The target is a dinitrogenase iron-molybdenum cofactor biosynthesis protein from Methanomicrobiales, or possibly one domain of it: MRICITSKGTDPQDPVEERFGRSPYFLIIDQKTGKWTAVTNPVAADVGGVGPRAAQLLVDNDVSVVITGNVGGNARTALESAGIDVFLVREAATAASAYELYQKGSLQPLF

The starting binder is a 113-residue nanobody, numbered sequentially along its chain: DVQLVESGGGLVQPGGSLRLSCAASESIFSGHAMAWYRQGPGEQRELVAVIYSNGVTTYADSVKGRFTISRDNAKNMVYLLMSNLRPEDTAVYYCNRKNLGPWGQGTQVTVSS

The predicted pose of the binder on its target:
């Protein structure tokens, strides 16, 4: 199972990015291997349609769960249609700490 | 392709308990939030409980404190333990991935004296 955290950088100790569609990086952890992979978000600076396009990027990377600060309405629709669960993080400093909160069941599902 | 099989329903008296089971295919179950829904006579299907792959659960207000959803990831099984059953819990109960069809045949729960 692959889990994405929206991040300001490429290292699991980098800060969480609150925004889903405009997040500069997606940090993906494979729960089976414990391996982190950083994916640059190519649509982060685009003028529109960033949420659904970012959701498609997660589909292409076999992501089942995204951990982020907020999700716009069009992105929510795309993620929900793809069967990707969304967990909201409010007070985690890093992607690694957000993942730990998710594992403990401490994050709230968006839908 | 048999994807979902619900079981464990039956006739029970008010205040009684039942445990429902759902066997799901790997493709439906693995990595996904699973849910129980119910549909009473002449009613729309309503969400009863959700269990996420990390074990987090959510419940409809009408069943909170009485029903417990659980999952066995090794067996691709979802369960609903129903306690303190009331006549208004009478419905066909369905299990599925959250917000996705198609639906199984469901299992009938009837609460009556």
């Amino acid at each position: 199972m692959r889990i994405c955290i929206t991040s300001k950088g490429t290292d699991p100790q980098d800060p969480v990015e609150e925004r889903f569609g405009r997040s500069p990086y997606f940090l993906i952890i494979d729960q089976k291997t414990g391996k982190w992979t950083a994916v640059t978000n190519p649509v982060a600076a685009d003028v529109g349609g960033v949420g659904p396009r970012a959701a498609q990027l997660l589909v292409d990377n076999d992501v089942s769960v995204v951990i982020t600060g907020n999700v716009g309405g069009n992105a929510r629709t795309a993620l929900e249609s793809a069967g990707i669960d969304v967990f909201l993080v409010r007070e985690a400093a890093t992607a690694a700490s957000a993942y730990e909160l998710y594992q403990k069941g401490s994050l709230q599902p968006l839908f | 392709d048999v994807q979902l099989v619900e079981s464990g329903g039956g006739l029970v008296q008010p205040g009684g308990s039942l445990r429902l089971s759902c066997a799901a295919s790997e493709s439906i179950f693995s990595g996904h939030a699973m849910a129980w829904y119910r549909q009473g006579p002449g009613e729309q299907r309503e969400l009863v409980a959700v269990i996420y792959s990390n074990g987090v659960t959510t419940y409809a207000d009408s069943v909170k404190g009485r029903f417990t959803i659980s999952r066995d990831n090794a067996k691709n099984m979802v369960y609903l333990l129903m306690s303190n059953l009331r006549p208004e819990d009478t419905a066909v109960y369905y299990c599925n991935r959250k917000n996705l069809g198609p639906w199984g045949q469901g299992t009938q729960v009837t609460v009556s004296s």

The site on the target takes in Asp85 and Phe87 on a strand, Glu80 and Tyr102 in helices, and loop residues including Met1, Gly83, Gly105, Pro109 and the terminal Phe111. All substitutions are in the binder. Every structure and outcome here is an unverified prediction from a model, not a measurement.

## Trial 1: position 99

We begin with p.Asn99Ser in CDR3, where the asparagine hydrogen-bonds to the target's Glu80. The variant is predicted to be neither stronger nor weaker than the starting design. Serine gives up the bond and rests against the target's Gly83, so that bond seems dispensable.

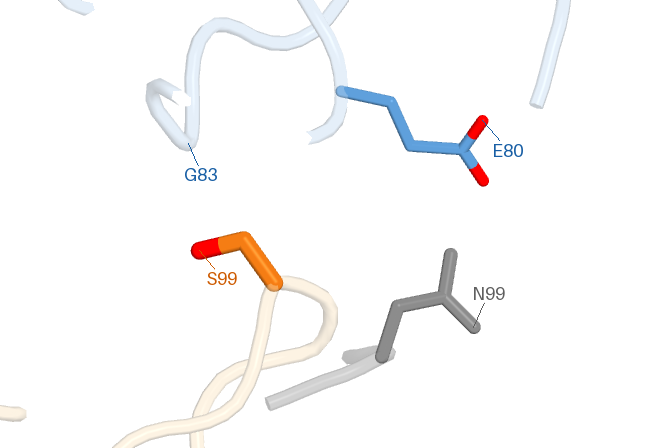
p.Asn99Ser beside target Glu80 and Gly83, with the old side chain gray, the new one orange and target residues blue. Only one of the repeated predictions is pictured each time, with dashes for its possible hydrogen bonds; some don't hold up in repeat predictions, and the text doesn't count them.

## Trial 2: positions 52 and 97

Next come p.Tyr52Gln and p.Arg97Met. In CDR2, Tyr52 lies against target Asp85, Phe87 and Pro109 and hydrogen-bonds to the Phe111 backbone; in CDR3, Arg97 grazes target Ala82 and Gly83. The prediction, in brief, is much worse. The model cannot place the binder reliably. Losing a central aromatic ring is a plausible cause, though the arginine changes too.

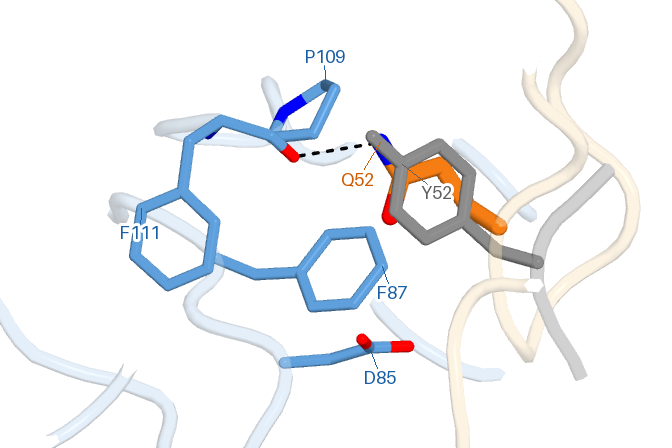
p.Tyr52Gln with target Asp85, Phe87, Pro109 and Phe111.

## Trial 3: positions 54 and 58

This trial pairs p.Asn54Tyr with p.Thr58Trp, both in CDR2. Asn54 meets target Phe87 and Tyr102 and hydrogen-bonds to the latter's backbone, while Thr58 brushes target Pro109. For predicted binding, the result is a large loss. No dependable complex emerges, and either bulky ring could be crowding the interface.

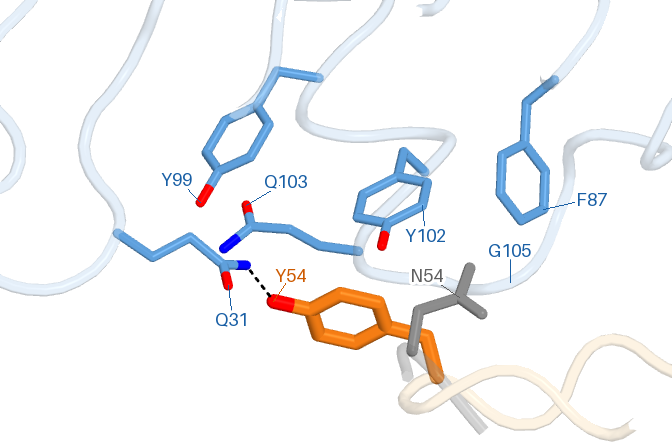
p.Asn54Tyr with target Phe87, Tyr102, Gly105 and their neighbors.

## Trial 4: positions 54 and 97

Here p.Asn54Ser replaces the amide bonded to target Tyr102, and p.Arg97His replaces the arginine near target Ala82 and Gly83. Carrying both, the binder is expected to attach far less firmly. Its position becomes uncertain. Serine may be too short to preserve the backbone bond, but histidine could share the blame.

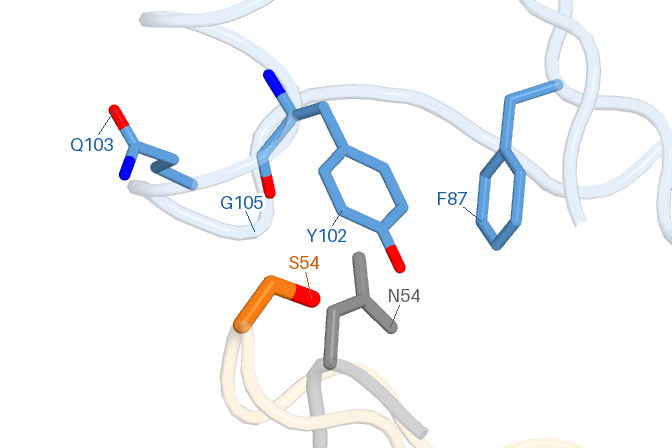
p.Asn54Ser with target Phe87, Tyr102, Gln103 and Gly105.

## Trial 5: position 33

The substitution p.Ala33Leu enlarges a CDR1 residue that just reaches the target's Asp85. The computed binding call is weakened relative to the running best. The model finds no convincing fit, perhaps because leucine pushes a greasy group into limited space beside a carboxylate.

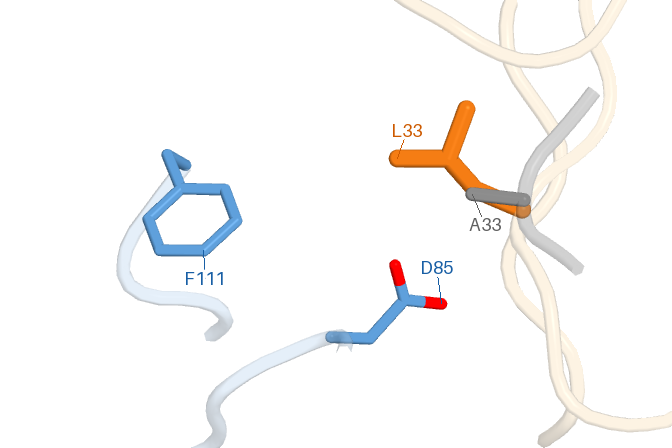
p.Ala33Leu with target Asp85 and Phe111.

## Trial 6: position 33

With p.Ala33Val, the same alanine near target Asp85 becomes a branched residue smaller than leucine. This variant is predicted to be a much weaker binder than the running best. It also lacks a trustworthy placement. Branching next to the backbone may be especially awkward here.

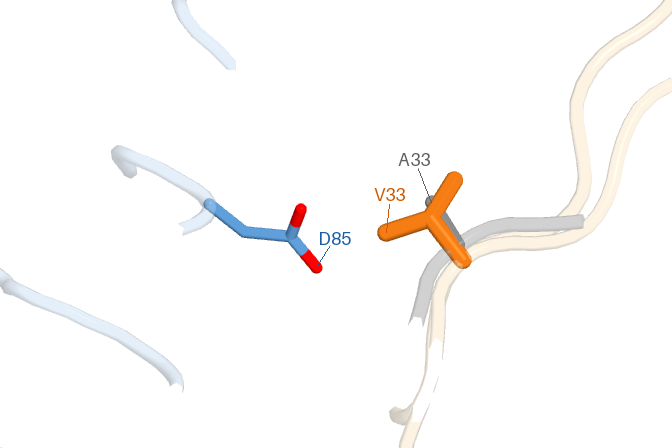
p.Ala33Val beside target Asp85.

## Trial 7: positions 33 and 54

Now p.Ala33Val joins p.Asn54Ser, altering the light touch on target Asp85 and the contacts with target Phe87 and Tyr102. Summed up, the forecast is far worse. The complex is unresolved, and since valine does that alone, we learn little about serine.

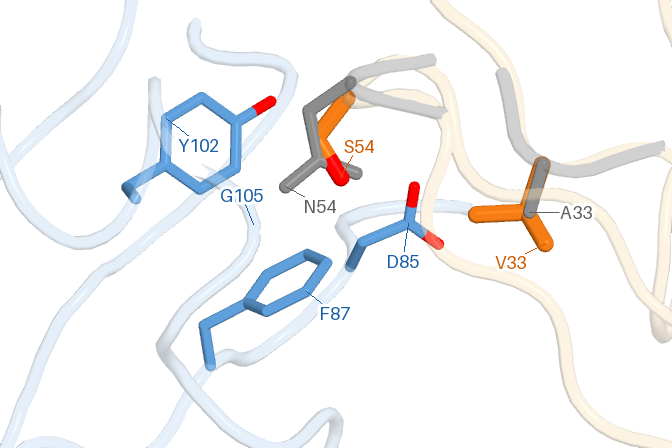
p.Asn54Ser and p.Ala33Val laid onto the earlier design's pose, with target Asp85, Phe87 and Tyr102.

## Trial 8: positions 54 and 56

The substitutions are p.Asn54Trp and p.Val56Gln. Asn54 bonds to the target's Tyr102 backbone, and Val56, also in CDR2, nestles against target Phe87, Gly105 and Pro109. Modelled binding shows a steep loss against the running best. No clear binding position remains. Tryptophan cannot mimic the small amide, and glutamine brings polarity to a nonpolar patch; either could be responsible.

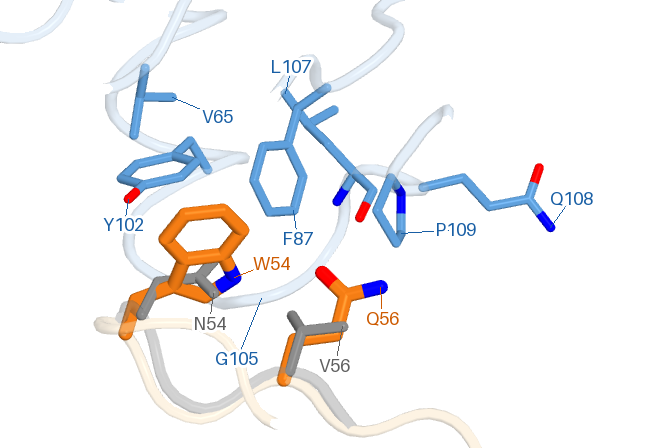
p.Asn54Trp and p.Val56Gln laid onto the earlier design's pose, with target Phe87, Tyr102, Gly105 and Pro109.

## Trial 9: positions 33 and 54

In this pair, p.Ala33Asn puts an amide where alanine skims target Asp85, and p.Asn54Ile removes the one bonded to target Tyr102. The binder is predicted to hold on much less firmly. The model cannot settle on a complex. Isoleucine has no side-chain hydrogen bond to offer, and asparagine may be too large for position 33.

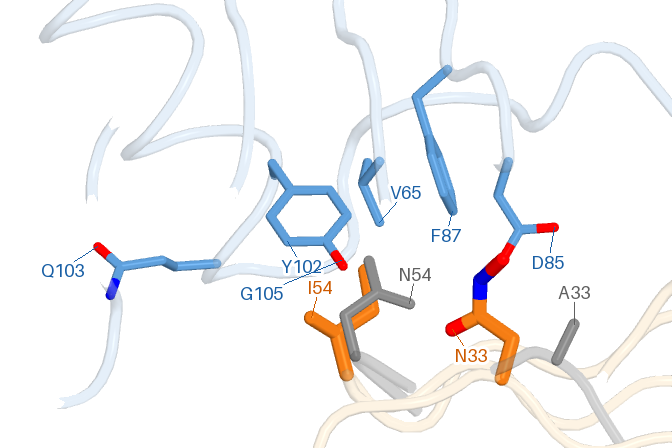
p.Asn54Ile and p.Ala33Asn with target Asp85, Phe87 and Tyr102.

## Trial 10: positions 33 and 53

Next are p.Ala33Pro, near target Asp85, and p.Ser53Gly, at a CDR2 serine that contacts target Met1 and hydrogen-bonds to target Tyr102. The predicted call is sharply weakened binding. Placement is unreliable. Proline restricts a backbone and glycine loosens it, so either might disturb the loops.

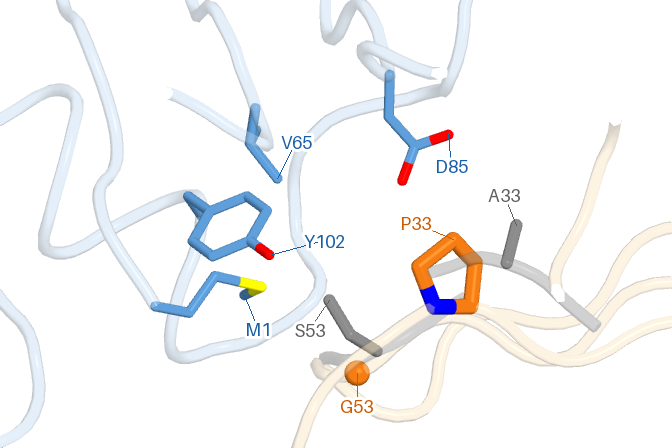
p.Ser53Gly and p.Ala33Pro with target Met1, Asp85 and Tyr102.

## Trial 11: position 52

The substitution p.Tyr52Phe removes the hydroxyl from a ring that meets target Asp85, Phe87 and Pro109 and bonds to the Phe111 backbone. The variant is predicted to be the stronger binder, and it becomes the running best. Phenylalanine keeps the packing without the bond. A partly buried hydroxyl must shed water, and this one may not repay that cost.

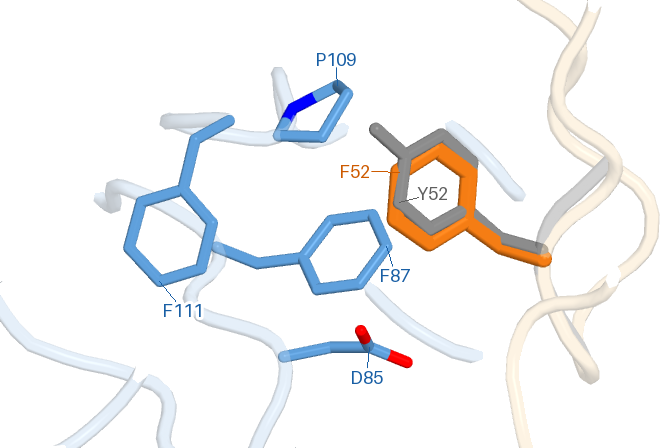
p.Tyr52Phe with target Asp85, Phe87, Pro109 and Phe111.

## Trial 12: positions 54 and 98

On the Phe52 design, p.Asn54Tyr replaces the partner of target Phe87 and Tyr102, and p.Lys98Ser shortens a CDR3 lysine. That lysine now forms a salt bridge with target Asp85, besides touching Phe111 and bonding to its backbone. The computed verdict is much worse. No credible complex forms. Serine lacks lysine's reach and charge, but every variant altering Asn54 has also fared badly.

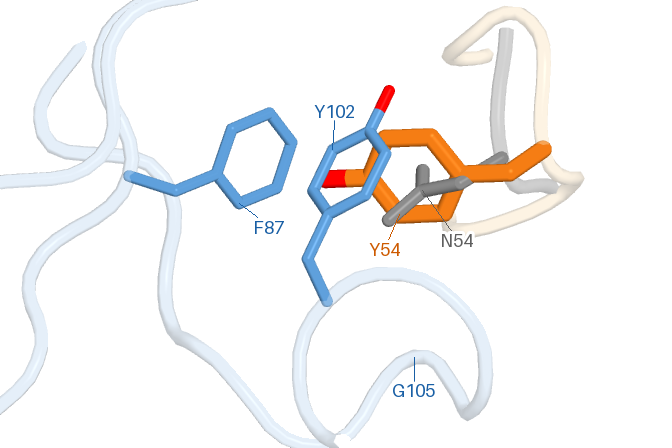
p.Asn54Tyr laid onto the earlier design's pose, with target Phe87, Tyr102 and Gly105.

## Trial 13: positions 31 and 53

This trial combines p.Gly31Asn and p.Ser53Val. Gly31, in CDR1, only skims target Met1 and Ser64; Ser53 contacts target Met1 and bonds to Tyr102. The result for predicted binding is a gain, and both substitutions are carried forward. Asn31 and Val53 each sit against Met1, and the serine's bond is gone. Fuller coverage of the methionine may explain the gain, though neither substitution can be credited alone.

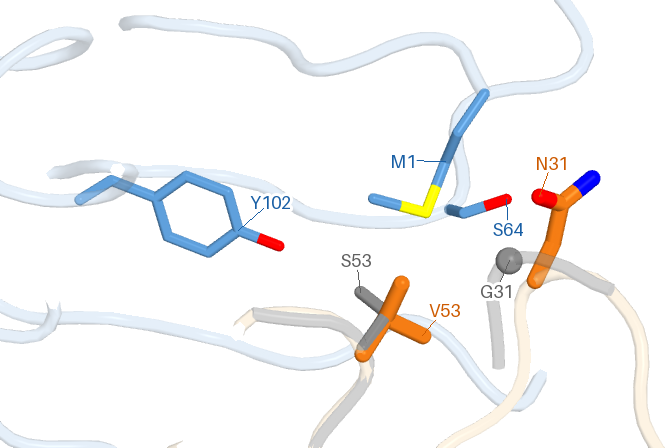
p.Ser53Val and p.Gly31Asn with target Met1, Ser64 and Tyr102.

## Trial 14: positions 33 and 53

Here p.Ala33Leu, beside target Asp85, accompanies p.Val53Thr, which adds polarity to a residue touching target Met1. With these, the binder should attach far less firmly, according to the model. The fit becomes indeterminate. Leucine has already hurt on its own, so threonine's share is unknown.

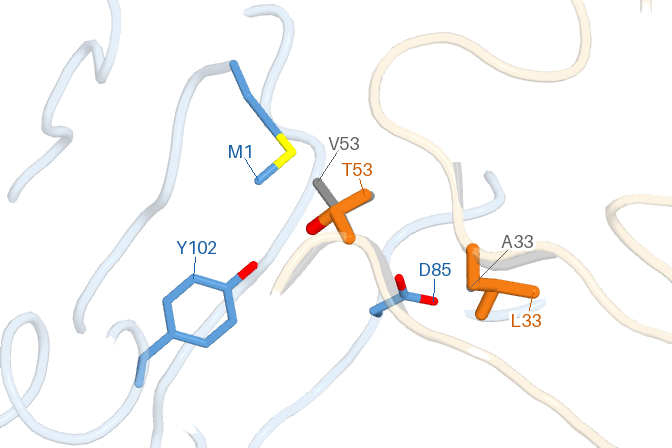
p.Ala33Leu and p.Val53Thr laid onto the earlier design's pose, with target Met1, Asp85 and Tyr102.

## Trial 15: positions 58 and 99

The pair is p.Thr58Ile and p.Asn99Ser. Thr58 brushes target Pro109, and Asn99 by now only grazes target Glu80. The predicted binding call is improved, making this the running best.

Ile58 presses against target Pro109 and Phe111, while Ser99 stays in light contact with target Glu80 and Gly83. The binder's Val50 and framework Leu47 also close onto Phe111, and its Lys98 loses the backbone bond there. The new hydrophobic cluster is the likely reason, since p.Asn99Ser was neutral earlier, although isoleucine is not tested alone.

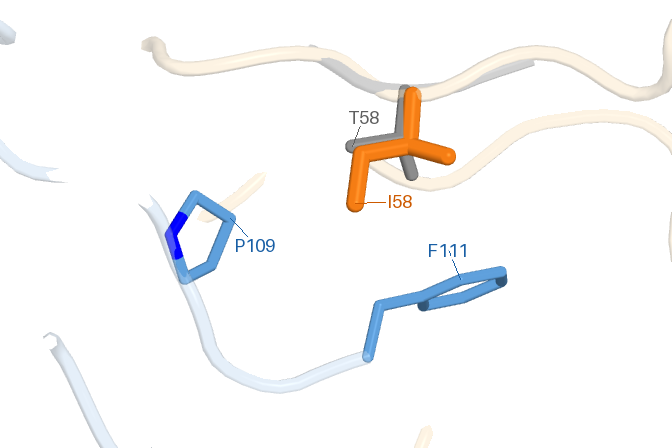
p.Thr58Ile with target Pro109 and Phe111.

## Trial 16: position 99

With p.Ser99Gly, the side chain lightly touching target Glu80 and Gly83 disappears. The variant is computed to be a weaker binder than the running best. Glycine keeps no steady contact with the target, and its flexibility may also loosen CDR3.

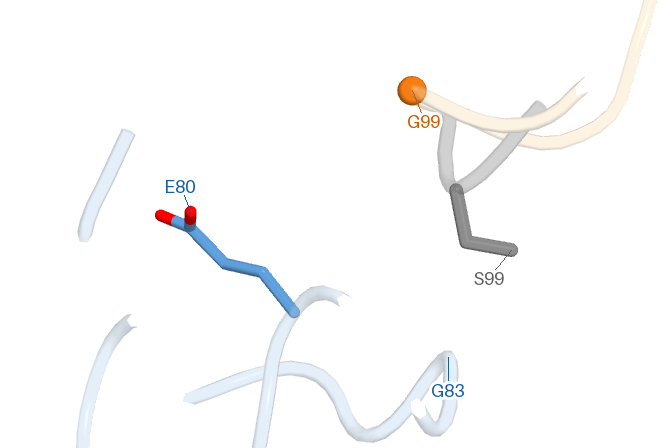
p.Ser99Gly beside target Glu80 and Gly83.

## Trial 17: positions 31 and 52

Now p.Asn31Val changes a contact with target Met1, and p.Phe52Tyr restores the hydroxyl on the ring facing target Asp85, Phe87 and Pro109. In short, the prediction is far worse.

Val31 only grazes target Met1 and Ser64. The binder's Tyr52 and Lys98 regain their bonds to the target's Phe111 backbone, but its Leu47, Val50 and Ile58 all lose contact with that residue. The bonds may hold Phe111 away from the hydrophobic cluster, though valine could contribute to the loss.

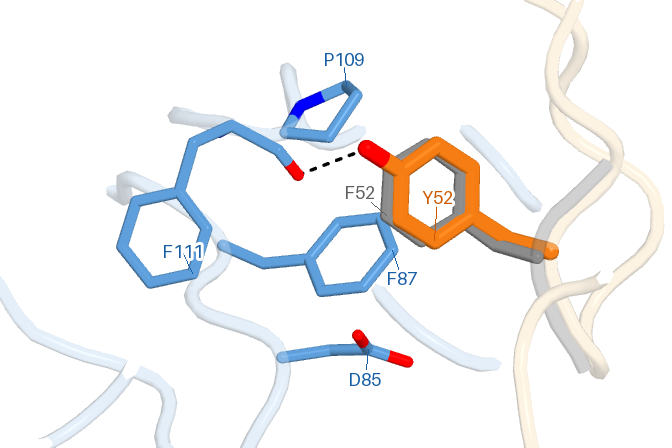
p.Phe52Tyr with target Asp85, Phe87, Pro109 and Phe111.

## Trial 18: positions 33 and 99

The substitutions p.Ala33Val and p.Ser99Thr add branching to residues at the edge of contact, the first with target Asp85 and the second with target Glu80 and Gly83. Predicted binding takes a heavy loss. The model offers no firm placement. Valine's earlier showing could account for this, leaving threonine's effect open.

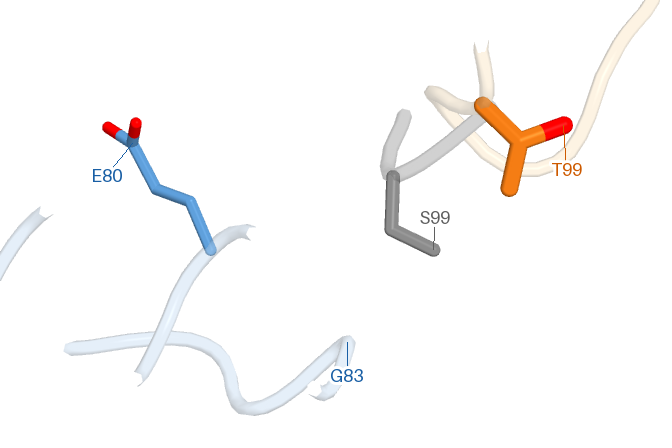
p.Ser99Thr laid onto the earlier design's pose, with target Glu80 and Gly83.

## Trial 19: position 99

The substitution p.Ser99Ala removes the hydroxyl from the serine near target Glu80 and Gly83. The binder is expected to attach about as firmly, so the running best stays. Alanine keeps the same light contacts, suggesting that the hydroxyl adds little.

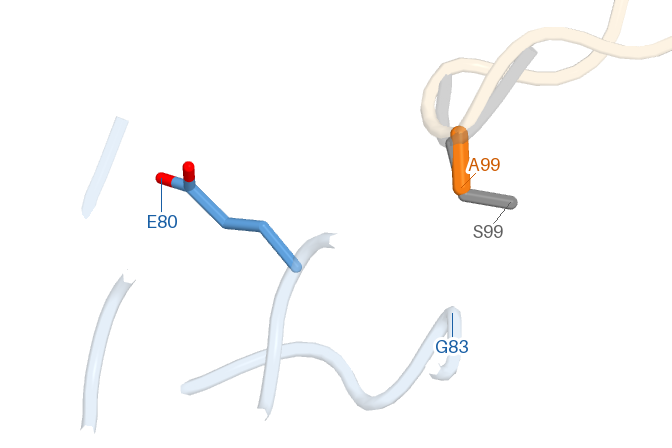
p.Ser99Ala beside target Glu80 and Gly83.

## The resulting design

The overall best comes from trial 15 and carries p.Gly31Asn, p.Tyr52Phe, p.Ser53Val, p.Thr58Ile and p.Asn99Ser: DVQLVESGGGLVQPGGSLRLSCAASESIFSNHAMAWYRQGPGEQRELVAVIFVNGVTIYADSVKGRFTISRDNAKNMVYLLMSNLRPEDTAVYYCNRKSLGPWGQGTQVTVSS

It is predicted to bind far better than the start, with moderate confidence in the modelled interface.

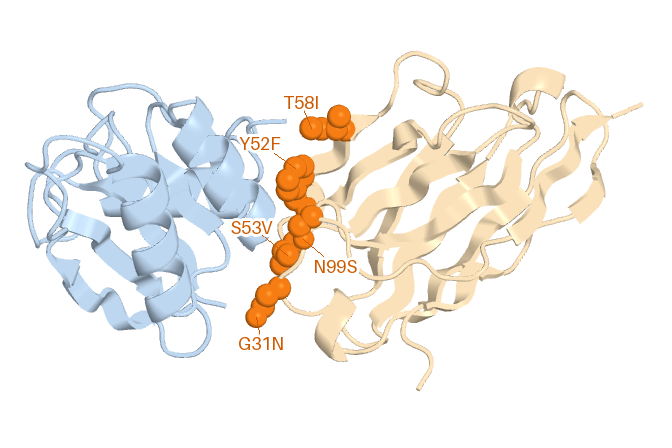
The final complex, with the target pale blue, the binder pale orange and side chains that differ from the start as orange spheres.

## What this target wants

The predictions favor a largely hydrophobic interface carried by CDR2. The binder's Phe52 and Val56 cover target Phe87 and Pro109, while its Leu47, Val50 and Ile58 gather around target Phe111. Its Asn31 and Val53, favored as a pair, meet target Met1.

They also favor keeping Asn54, with its bond to the target's Tyr102 backbone, although it is never changed in isolation. Binder position 33 does best as alanine, and position 99 accepts serine or alanine, or asparagine in the starting design.

The things to avoid, by these predictions, are larger side chains at 33, glycine at 99, and trading nonpolar packing for hydrogen bonds to the backbone of the target's Phe111.